# Fitting a minibinder to a bacterial phosphatase domain

How can a small protein cover a surface that mixes greasy side chains, exposed backbone and charges of both signs? Burying nonpolar atoms is favorable, but polar groups that lose their water need new partners, and everything must fit without strain. That is the problem posed by this site on a tyrosine-specific protein phosphatase domain-containing protein from Candidatus Wildermuthbacteria.

The target sequence, possibly one domain of the protein: MIGIGTAKEGRQKAAEGSVFVINVAEVELNPSAHLCCPVNDGDEQKPRFSIAVLDGLATIIQEKVNEGQEVFVHCEGGLWRSPLVVAWYYKRYGNMSLAQAYEKVRKIRPNLKEVLDWMIVRP

The 68-residue starting binder: EVFNAQVRVVDDRVYLYITDDDGDLAYVHLPPEDAKKFLKALKEAGRRVERYAEDDDFEVLKEFDEEQ

Predicted complex (target, then binder):
């Protein structure tokens, strides 16, 4: 099972200790997360989401899921960065397009904001 | 494509600073077993990583300490 939420929820999950917590926003929002990897700390005019970084995070998520570990992915608001990370995981390992992956994620995070294709870049 | 991975290891956590020719890609901290998998995933995506965790950790950290 993969959850998505706010930094506040992520801090609560980290304190409980039963869920693998991935913080994809600033480390200071949840320094107790098991993995911290800020995505898109860029310029508000030039957001940049690295395919290589998204692939790396997706690989970690898949490994934890294969171990039967519950995973919680959060950013600050839980509406933009963390939905992308989980959607990218479903795209990569669930045999679906990113659009289909976002439809799946929207069931657990209805007000998510999709990252536009031009914002996802090589590497 | 070429990645540089600068590695610091403190206690049971690995800190990765990953860059490419265009600039900073990621700053990641995570458990050691996950760091190996993360770097392997970058390499399998067809990208080279010139430096990575655990095999070069202390010598790489010494090089970065000179940035102070």
């Amino acid at each position: 099972m993969i959850g998505i939420g706010t930094a506040k929820e992520g801090r609560q999950k980290a304190a409980e200790g039963s869920v693998f917590v991935i913080n994809v926003a600033e480390v200071e929002l949840n320094p107790s997360a098991h993995l911290c990897c800020p995505v898109n700390d860029g310029d508000e005019q030039k957001p940049r989401f690295s395919i290589a970084v998204l692939d790396g995070l997706a690989t970690i998520i898949q490994e934890k899921v294969n171990e039967g570990q519950e995973v919680f992915v959060h950013c600050e608001g839980g509406l933009w960065r963390s939905p992308l990370v989980v959607a990218w995981y479903y795209k990569r390992y669930g045999n679906m397009s990113l659009a289909q992956a976002y439809e799946k994620v929207r069931k657990i995070r209805p007000n998510l904001k999709e990252v536009l294709d031009w914002m996802i870049v090589r590497p | 494509e070429v990645f540089n991975a600068q590695v610091r290891v403190v206690d049971d956590r690995v800190y990765l600073y990953i860059t490419d020719d265009d600039g900073d890609l990621a700053y990641v901290h995570l458990p050691p077993e996950d760091a190996k998998k993360f770097l392997k995933a970058l390499k399998e995506a067809g990208r080279r990583v010139e430096r990575y965790a655990e095999d070069d950790d202390f010598e790489v950290l010494k090089e970065f300490d000179e940035e102070q």

All structures and binding changes here are computed, not measured. Each step makes one or more substitutions in the incumbent, the best design so far, and is judged against it.

At the outset, the binder's third strand runs along the target loop containing H34 to C37, while its first helix lies against the target helix running from A52 to E67.

## The third strand and the helix beside it

Should A26→P go into an affinity-maturation round? No, it is predicted to weaken binding. Binder A26, in the third strand, only grazes target V53, and the variant cannot be placed confidently. Proline lacks an amide hydrogen and restricts the backbone, so it may distort the strand.

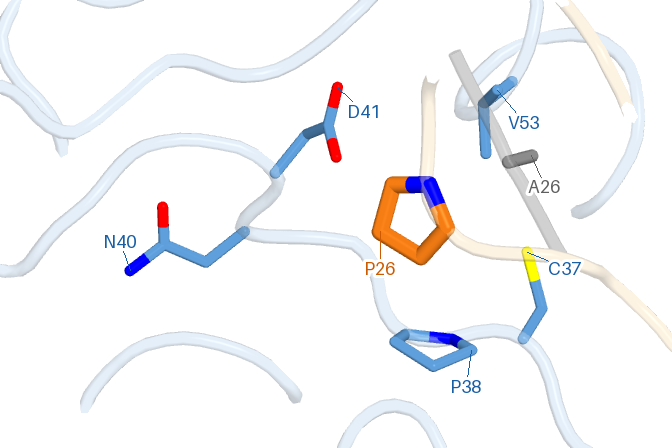
A26→P near target C37, P38 and V53, with the old side chain in gray, the new one in orange and target residues in blue. Here and below, any dashes link polar atoms that lie close in one sampled model; the description keeps to bonds found in a majority of the models.

Is it true that A45→L would leave binding unaffected? No, predicted binding drops. Binder A45 sits on the helix, just brushing target D55. The leucine variant has no reliable pose, but a larger, purely greasy group is plausibly a poor neighbor for a carboxylate.

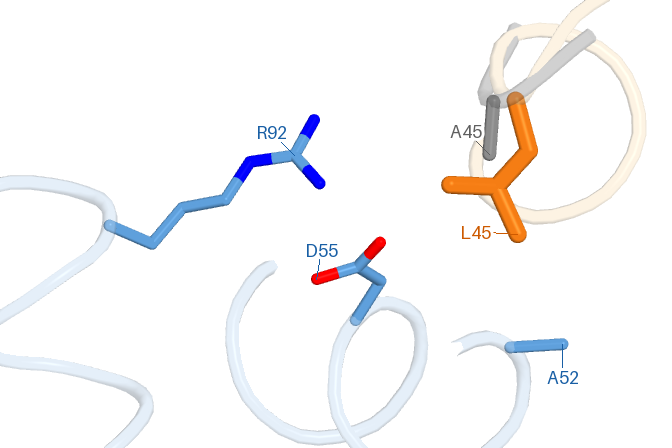
A45→L with target A52, D55 and R92.

Is D20→E/A26→K/Y27→F worse at binding than the incumbent? Yes, the model rates it worse. All three binder residues make only glancing contacts: D20 with target P123, A26 with V53, and Y27 with C36 to P38. A lysine beside nonpolar V53 could be unfavorable, but the pose is uncertain and the substitutions cannot be separated.

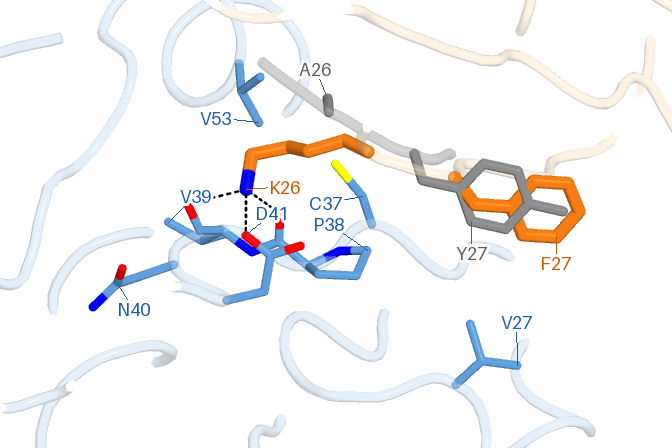
A26→K/Y27→F with target residues including C37, P38 and V53.

Does E1→D/L30→V/F38→T lose affinity? Yes, the predicted loss is large. In the incumbent, E1 forms a salt bridge with target R122, L30 rests on target L35, and F38 covers target G56, L57 and I60. All three side chains shrink, and no dependable pose remains. Lost nonpolar packing is a reasonable suspect.

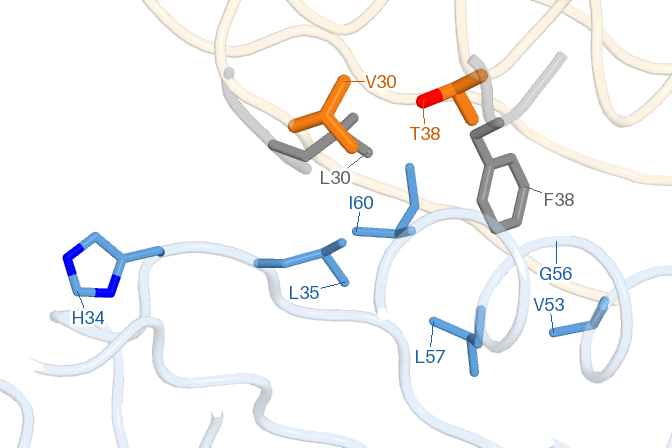
L30→V/F38→T laid onto the earlier design's pose, with target L35, G56, L57 and I60.

Is P31→N a help, a hindrance or neither? A major hindrance, by the prediction. Binder P31 lies in the loop between strand and helix and hardly meets target H34, so its contacts do not explain the result. The variant's placement is uncertain; perhaps proline's rigidity holds this junction in shape.

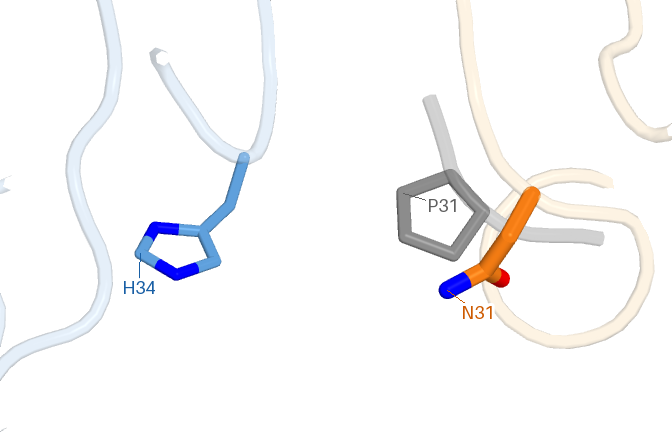
P31→N beside target H34.

Does V28→Y/H29→F/L42→K belong in a maturation round? No, it is expected to undermine binding severely. Binder V28 sits against target C37, H29 touches target V27 and pairs backbones with C36, and L42 meets target A52. The variant has no trustworthy pose. Either strand crowding or a charge beside A52 might be responsible.

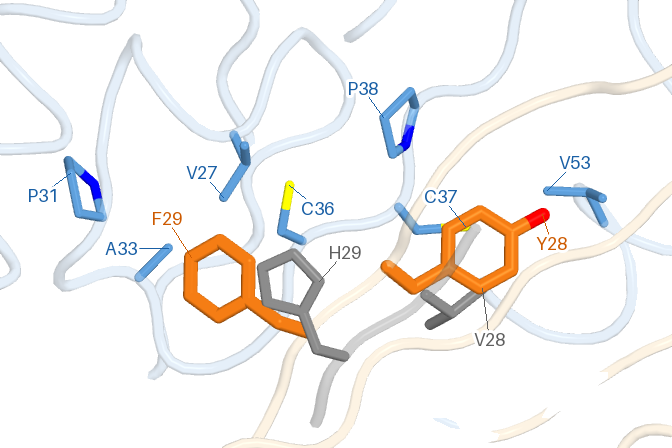
V28→Y/H29→F with target residues including V27, C36 and C37.

## The helix face and the flanking loops

Would E33→R/A41→S/A45→N leave binding unchanged? No, predicted binding rises, and this variant becomes the incumbent. Binder E33 had no steady partner, whereas arginine forms a salt bridge with target E67, though it also approaches positive K64. S41 lightly touches target D55, G56 and T59, where alanine packed on T59. N45 settles against D55, and its polar amide may suit that spot better than leucine did.

Elsewhere, binder V28, D34 and F38 gain packing on target L35, F20 and V53, respectively, while the E1 salt bridge and R47's contact with target A52 disappear. No single substitution can claim the gain.

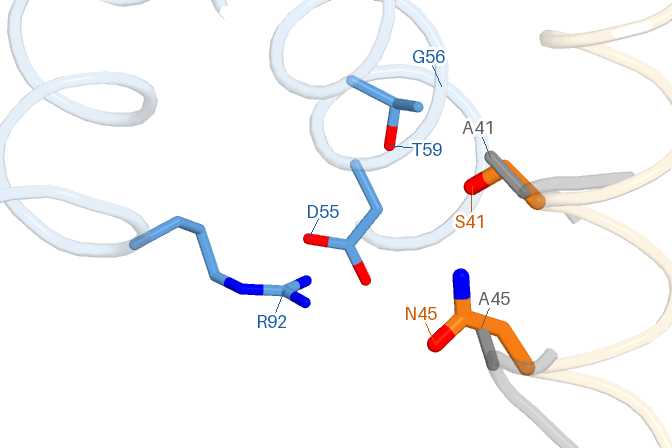
A41→S/A45→N with target D55, G56, T59 and R92.

Does G23→A/L30→V/P31→A bind worse than the incumbent? Yes, far worse in the model. Binder position 23 still has no steady contact, V30 still meets target L35, and A31 still skims target H34. Binder V28 loses its contact with L35, but other contacts appear. These shifts hardly explain the drop, which may reflect altered backbone preferences on replacing glycine and proline.

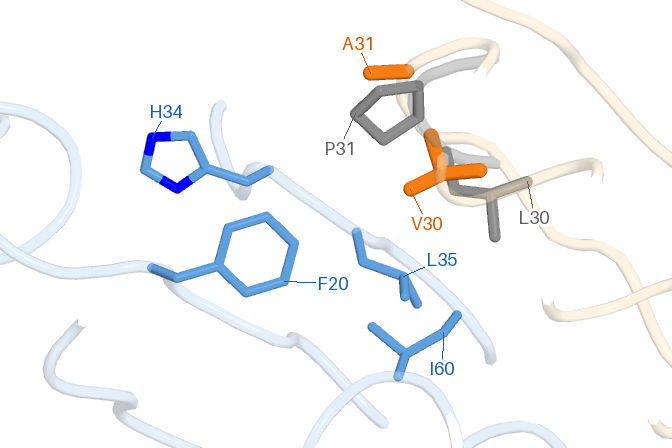
L30→V/P31→A with target F20, H34, L35 and I60.

Does D22→M/L30→Y/S41→L give up affinity? Yes, a great deal is predicted to go, and the pose becomes uncertain. Binder D22 had no lasting contact, but L30 lay against target L35, and S41 faced the target helix around G56. Larger side chains at either of those two positions could push the surfaces apart.

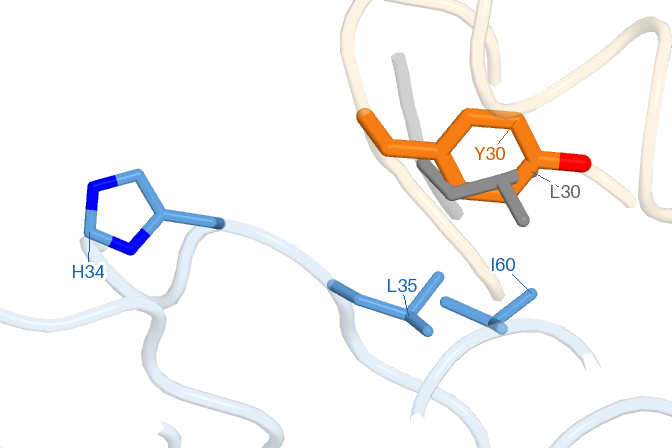
L30→Y with target H34, L35 and I60.

What is the verdict on D22→Y/L42→F? A predicted help, and both substitutions are carried forward. Tyrosine gives the binder's previously unengaged loop position 22 a contact with target R122, whose flat, positive end can suit an aromatic ring. F42 packs against target A52, which leucine had been only grazing.

Binder N45 also gains a hydrogen bond to target R92, L25 reaches target S50, and R47 regains A52, while binder D34 leaves target I60. Either ring, or both, may account for the benefit.

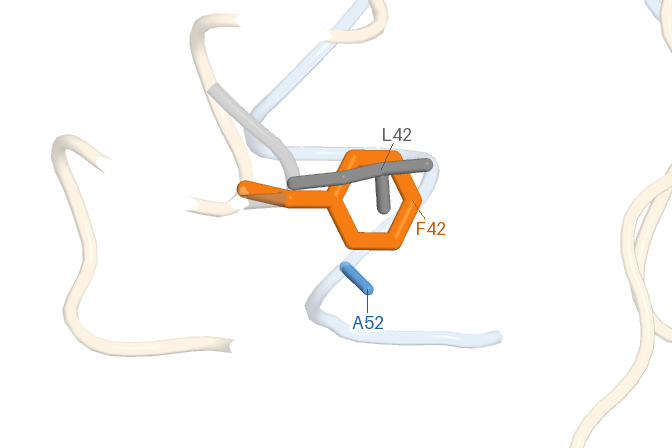
L42→F beside target A52.

Should L30→F be taken into maturation? No, computed binding falls sharply. Leucine fits against target L35, whereas the phenylalanine variant yields no convincing pose. This substitution stands alone, so nonpolar character evidently is not enough here. Together with the valine and tyrosine variants, it suggests a need for leucine's particular size and shape.

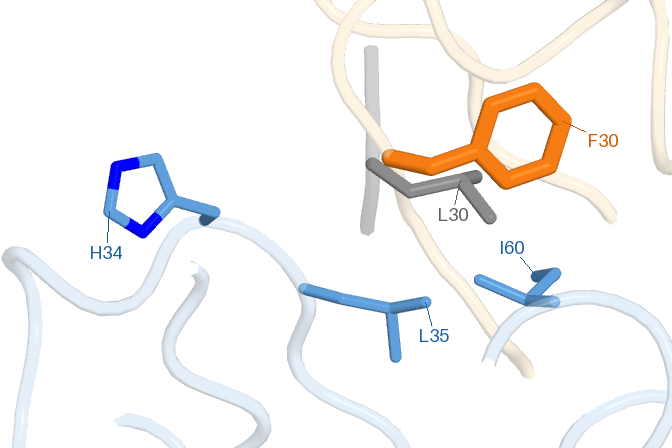
L30→F laid onto the earlier design's pose, with target H34, L35 and I60.

Is it true that R33→D/R47→V makes no difference to binding? No, a steep drop is predicted. Binder R33 bridged to target E67. R47, in the loop after the helix, lay against target I51 and A52, formed a salt bridge with D55 and hydrogen-bonded to the P123 backbone. Neither replacement keeps a steady contact, and binder F3 and L25 shift from target A52 and S50 to P123. Losing R47's varied interactions may be the greater cost.

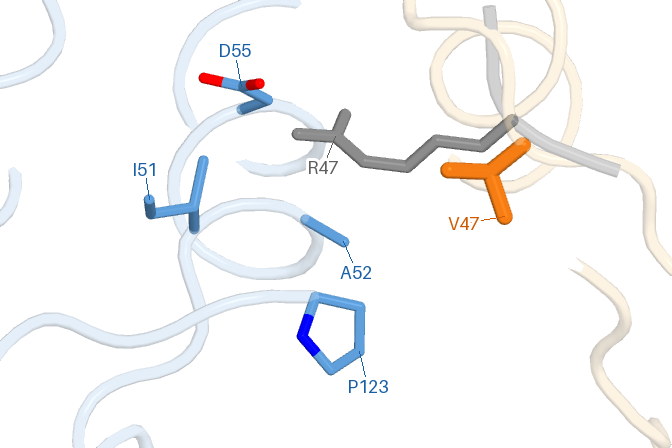
R47→V with target I51, A52, D55 and P123.

## The backbone pairing and the charged rim

Is H29→I a poorer binder than the incumbent? No, it is predicted to be better, and it becomes the new incumbent. Isoleucine keeps the backbone hydrogen bond with target C36 but gives up histidine's packing on target V27 and C36. Binder R13 gains a hydrogen bond to the target's A33 backbone, while R47 loses its bond to P123.

Added side-chain contact therefore does not explain the gain. Isoleucine is β-branched and favors strands, so it may steady the backbone for pairing.

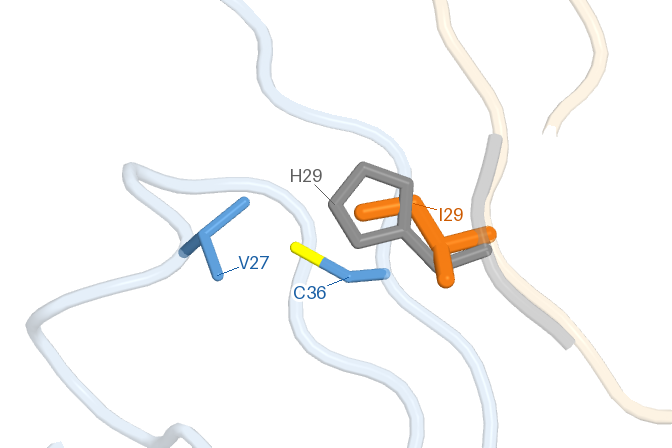
H29→I with target V27 and C36.

Does R33→K lose affinity? No, predicted affinity is about the same, and the incumbent keeps its arginine. Lysine makes no steady contact, giving up both the salt bridge to target E67 and the unfavorable closeness to K64, effects that may cancel. Binder N45 regains packing on target D55, and R13 loses its bond to target A33. The tie suggests that R47→V mattered more in the earlier pair, although aspartate at 33 could carry its own penalty.

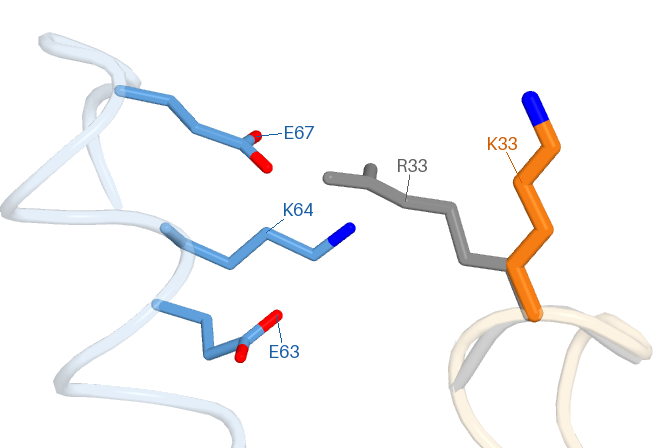
R33→K with target E63, K64 and E67.

Would Y27→T/F38→M help, hinder or do neither? It would hinder binding, according to the model. Binder T27 skims target C36 to P38 as tyrosine did, and M38 meets the same target V53, G56, L57 and I60 as phenylalanine. Binder D34 now lies near target E63, a like charge. That repulsion, or a looser fit from flexible methionine, could contribute, though the change at 27 cannot be excluded.

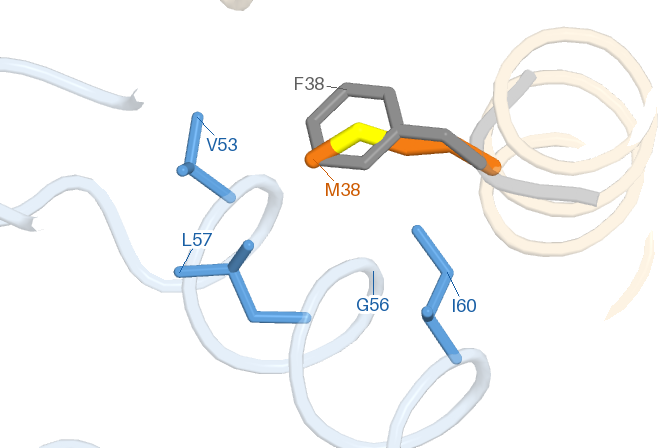
F38→M with target V53, G56, L57 and I60.

Should R13→W/L30→F/F38→M enter a maturation round? No, it appears to damage predicted binding badly, leaving no reliable pose. Binder R13 hydrogen-bonded to the backbone of target A33 and H34, a role tryptophan is unlikely to reproduce, while L30 and F38 supplied nonpolar packing. Since L30→F was very costly alone, this result says little about the other two substitutions.

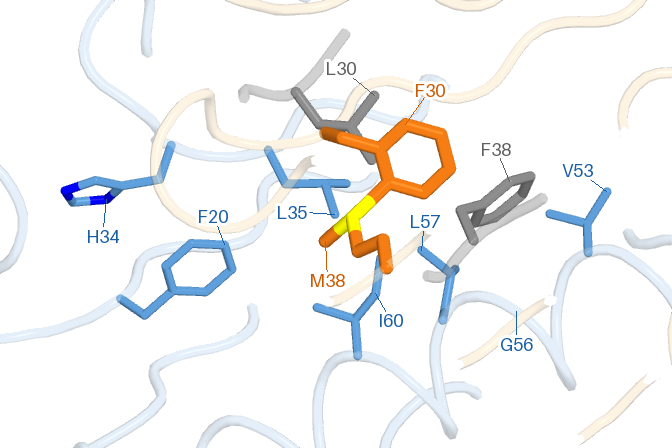
L30→F/F38→M laid onto the earlier design's pose, with target residues including L35, G56 and I60.

Would G23→L leave binding untouched? No, modelled binding declines. Binder G23, at the start of the third strand, just brushes target R122, and leucine finds no steady partner. So small a contact change explains little. Glycine may allow a backbone bend that other residues resist, which would also fit the earlier variant carrying alanine here.

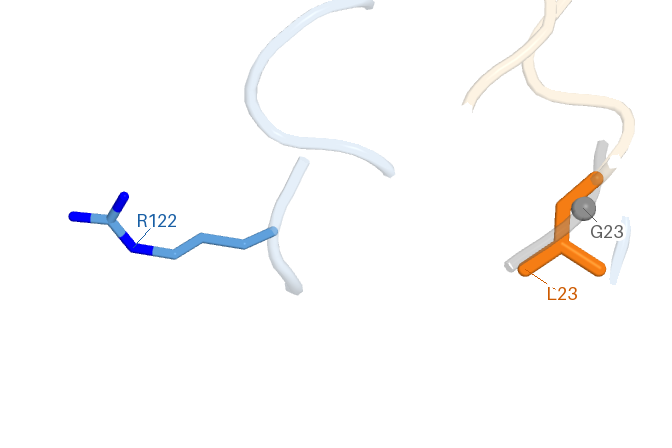
G23→L near target R122.

Is F38→L/R47→K worse than the incumbent? Yes, its predicted binding is much weaker. Binder L38 keeps target G56 and I60 but no longer reaches V53 or L57. K47 retains the positive charge yet loses both the packing on target A52 and the salt bridge with D55. Each replacement keeps its chemical class while losing contacts, so both may contribute.

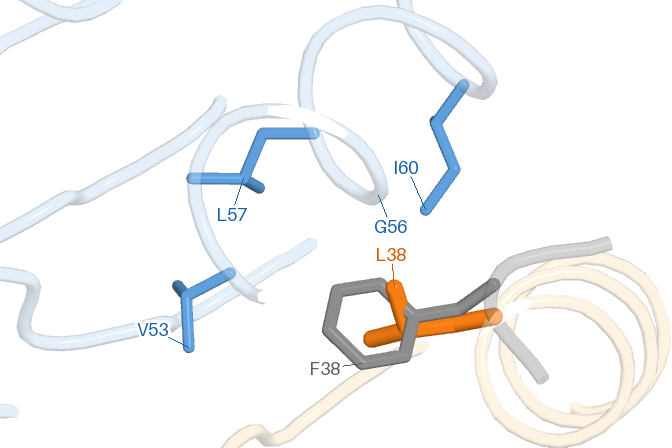
F38→L with target V53, G56, L57 and I60.

## The whole interface

The best design overall carries D22→Y/H29→I/E33→R/A41→S/L42→F/A45→N. Its predicted binding is far better than the starting design's, and its modelled interface is confident.

Its sequence: EVFNAQVRVVDDRVYLYITDDYGDLAYVILPPRDAKKFLKSFKENGRRVERYAEDDDFEVLKEFDEEQ

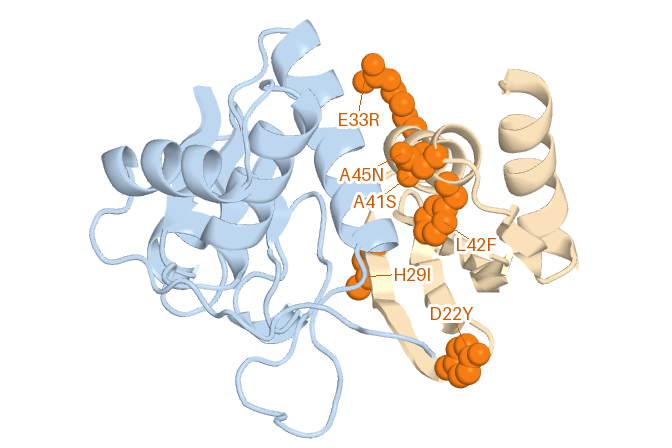
The final complex, with the target in pale blue, the binder in pale orange and side chains that differ from the start as orange spheres.

## What this target wants

Along the target's A33 to C37 loop, the predictions favor backbone recognition backed by well-fitted nonpolar groups. Binder position 29 pairs with target C36 and does better with isoleucine than histidine, while R13 bonds to the target's A33 and H34 backbone. Binder V28 and L30 meet target L35. Every variant replacing L30 fares far worse, though only phenylalanine was tested alone.

On the target helix, the favored design uses binder F38 to span V53, G56, L57 and I60, F42 to cover A52, and a small serine at 41 against T59. Around the rim, binder N45 bonds to target R92, R47 pairs with D55, D34 with K64 and K37 with E63, while Y22 and D20 engage target R122. Evidence for these choices comes mostly from combined substitutions or modelled contacts. Binder position 33 accepts arginine or lysine about equally.

The predictions argue against proline at binder position 26, leucine at 45, and replacing G23 or P31, even though these positions had little contact with the target. With less certainty, they also favor keeping the full ring of F38 and the arginine at 47 over smaller relatives.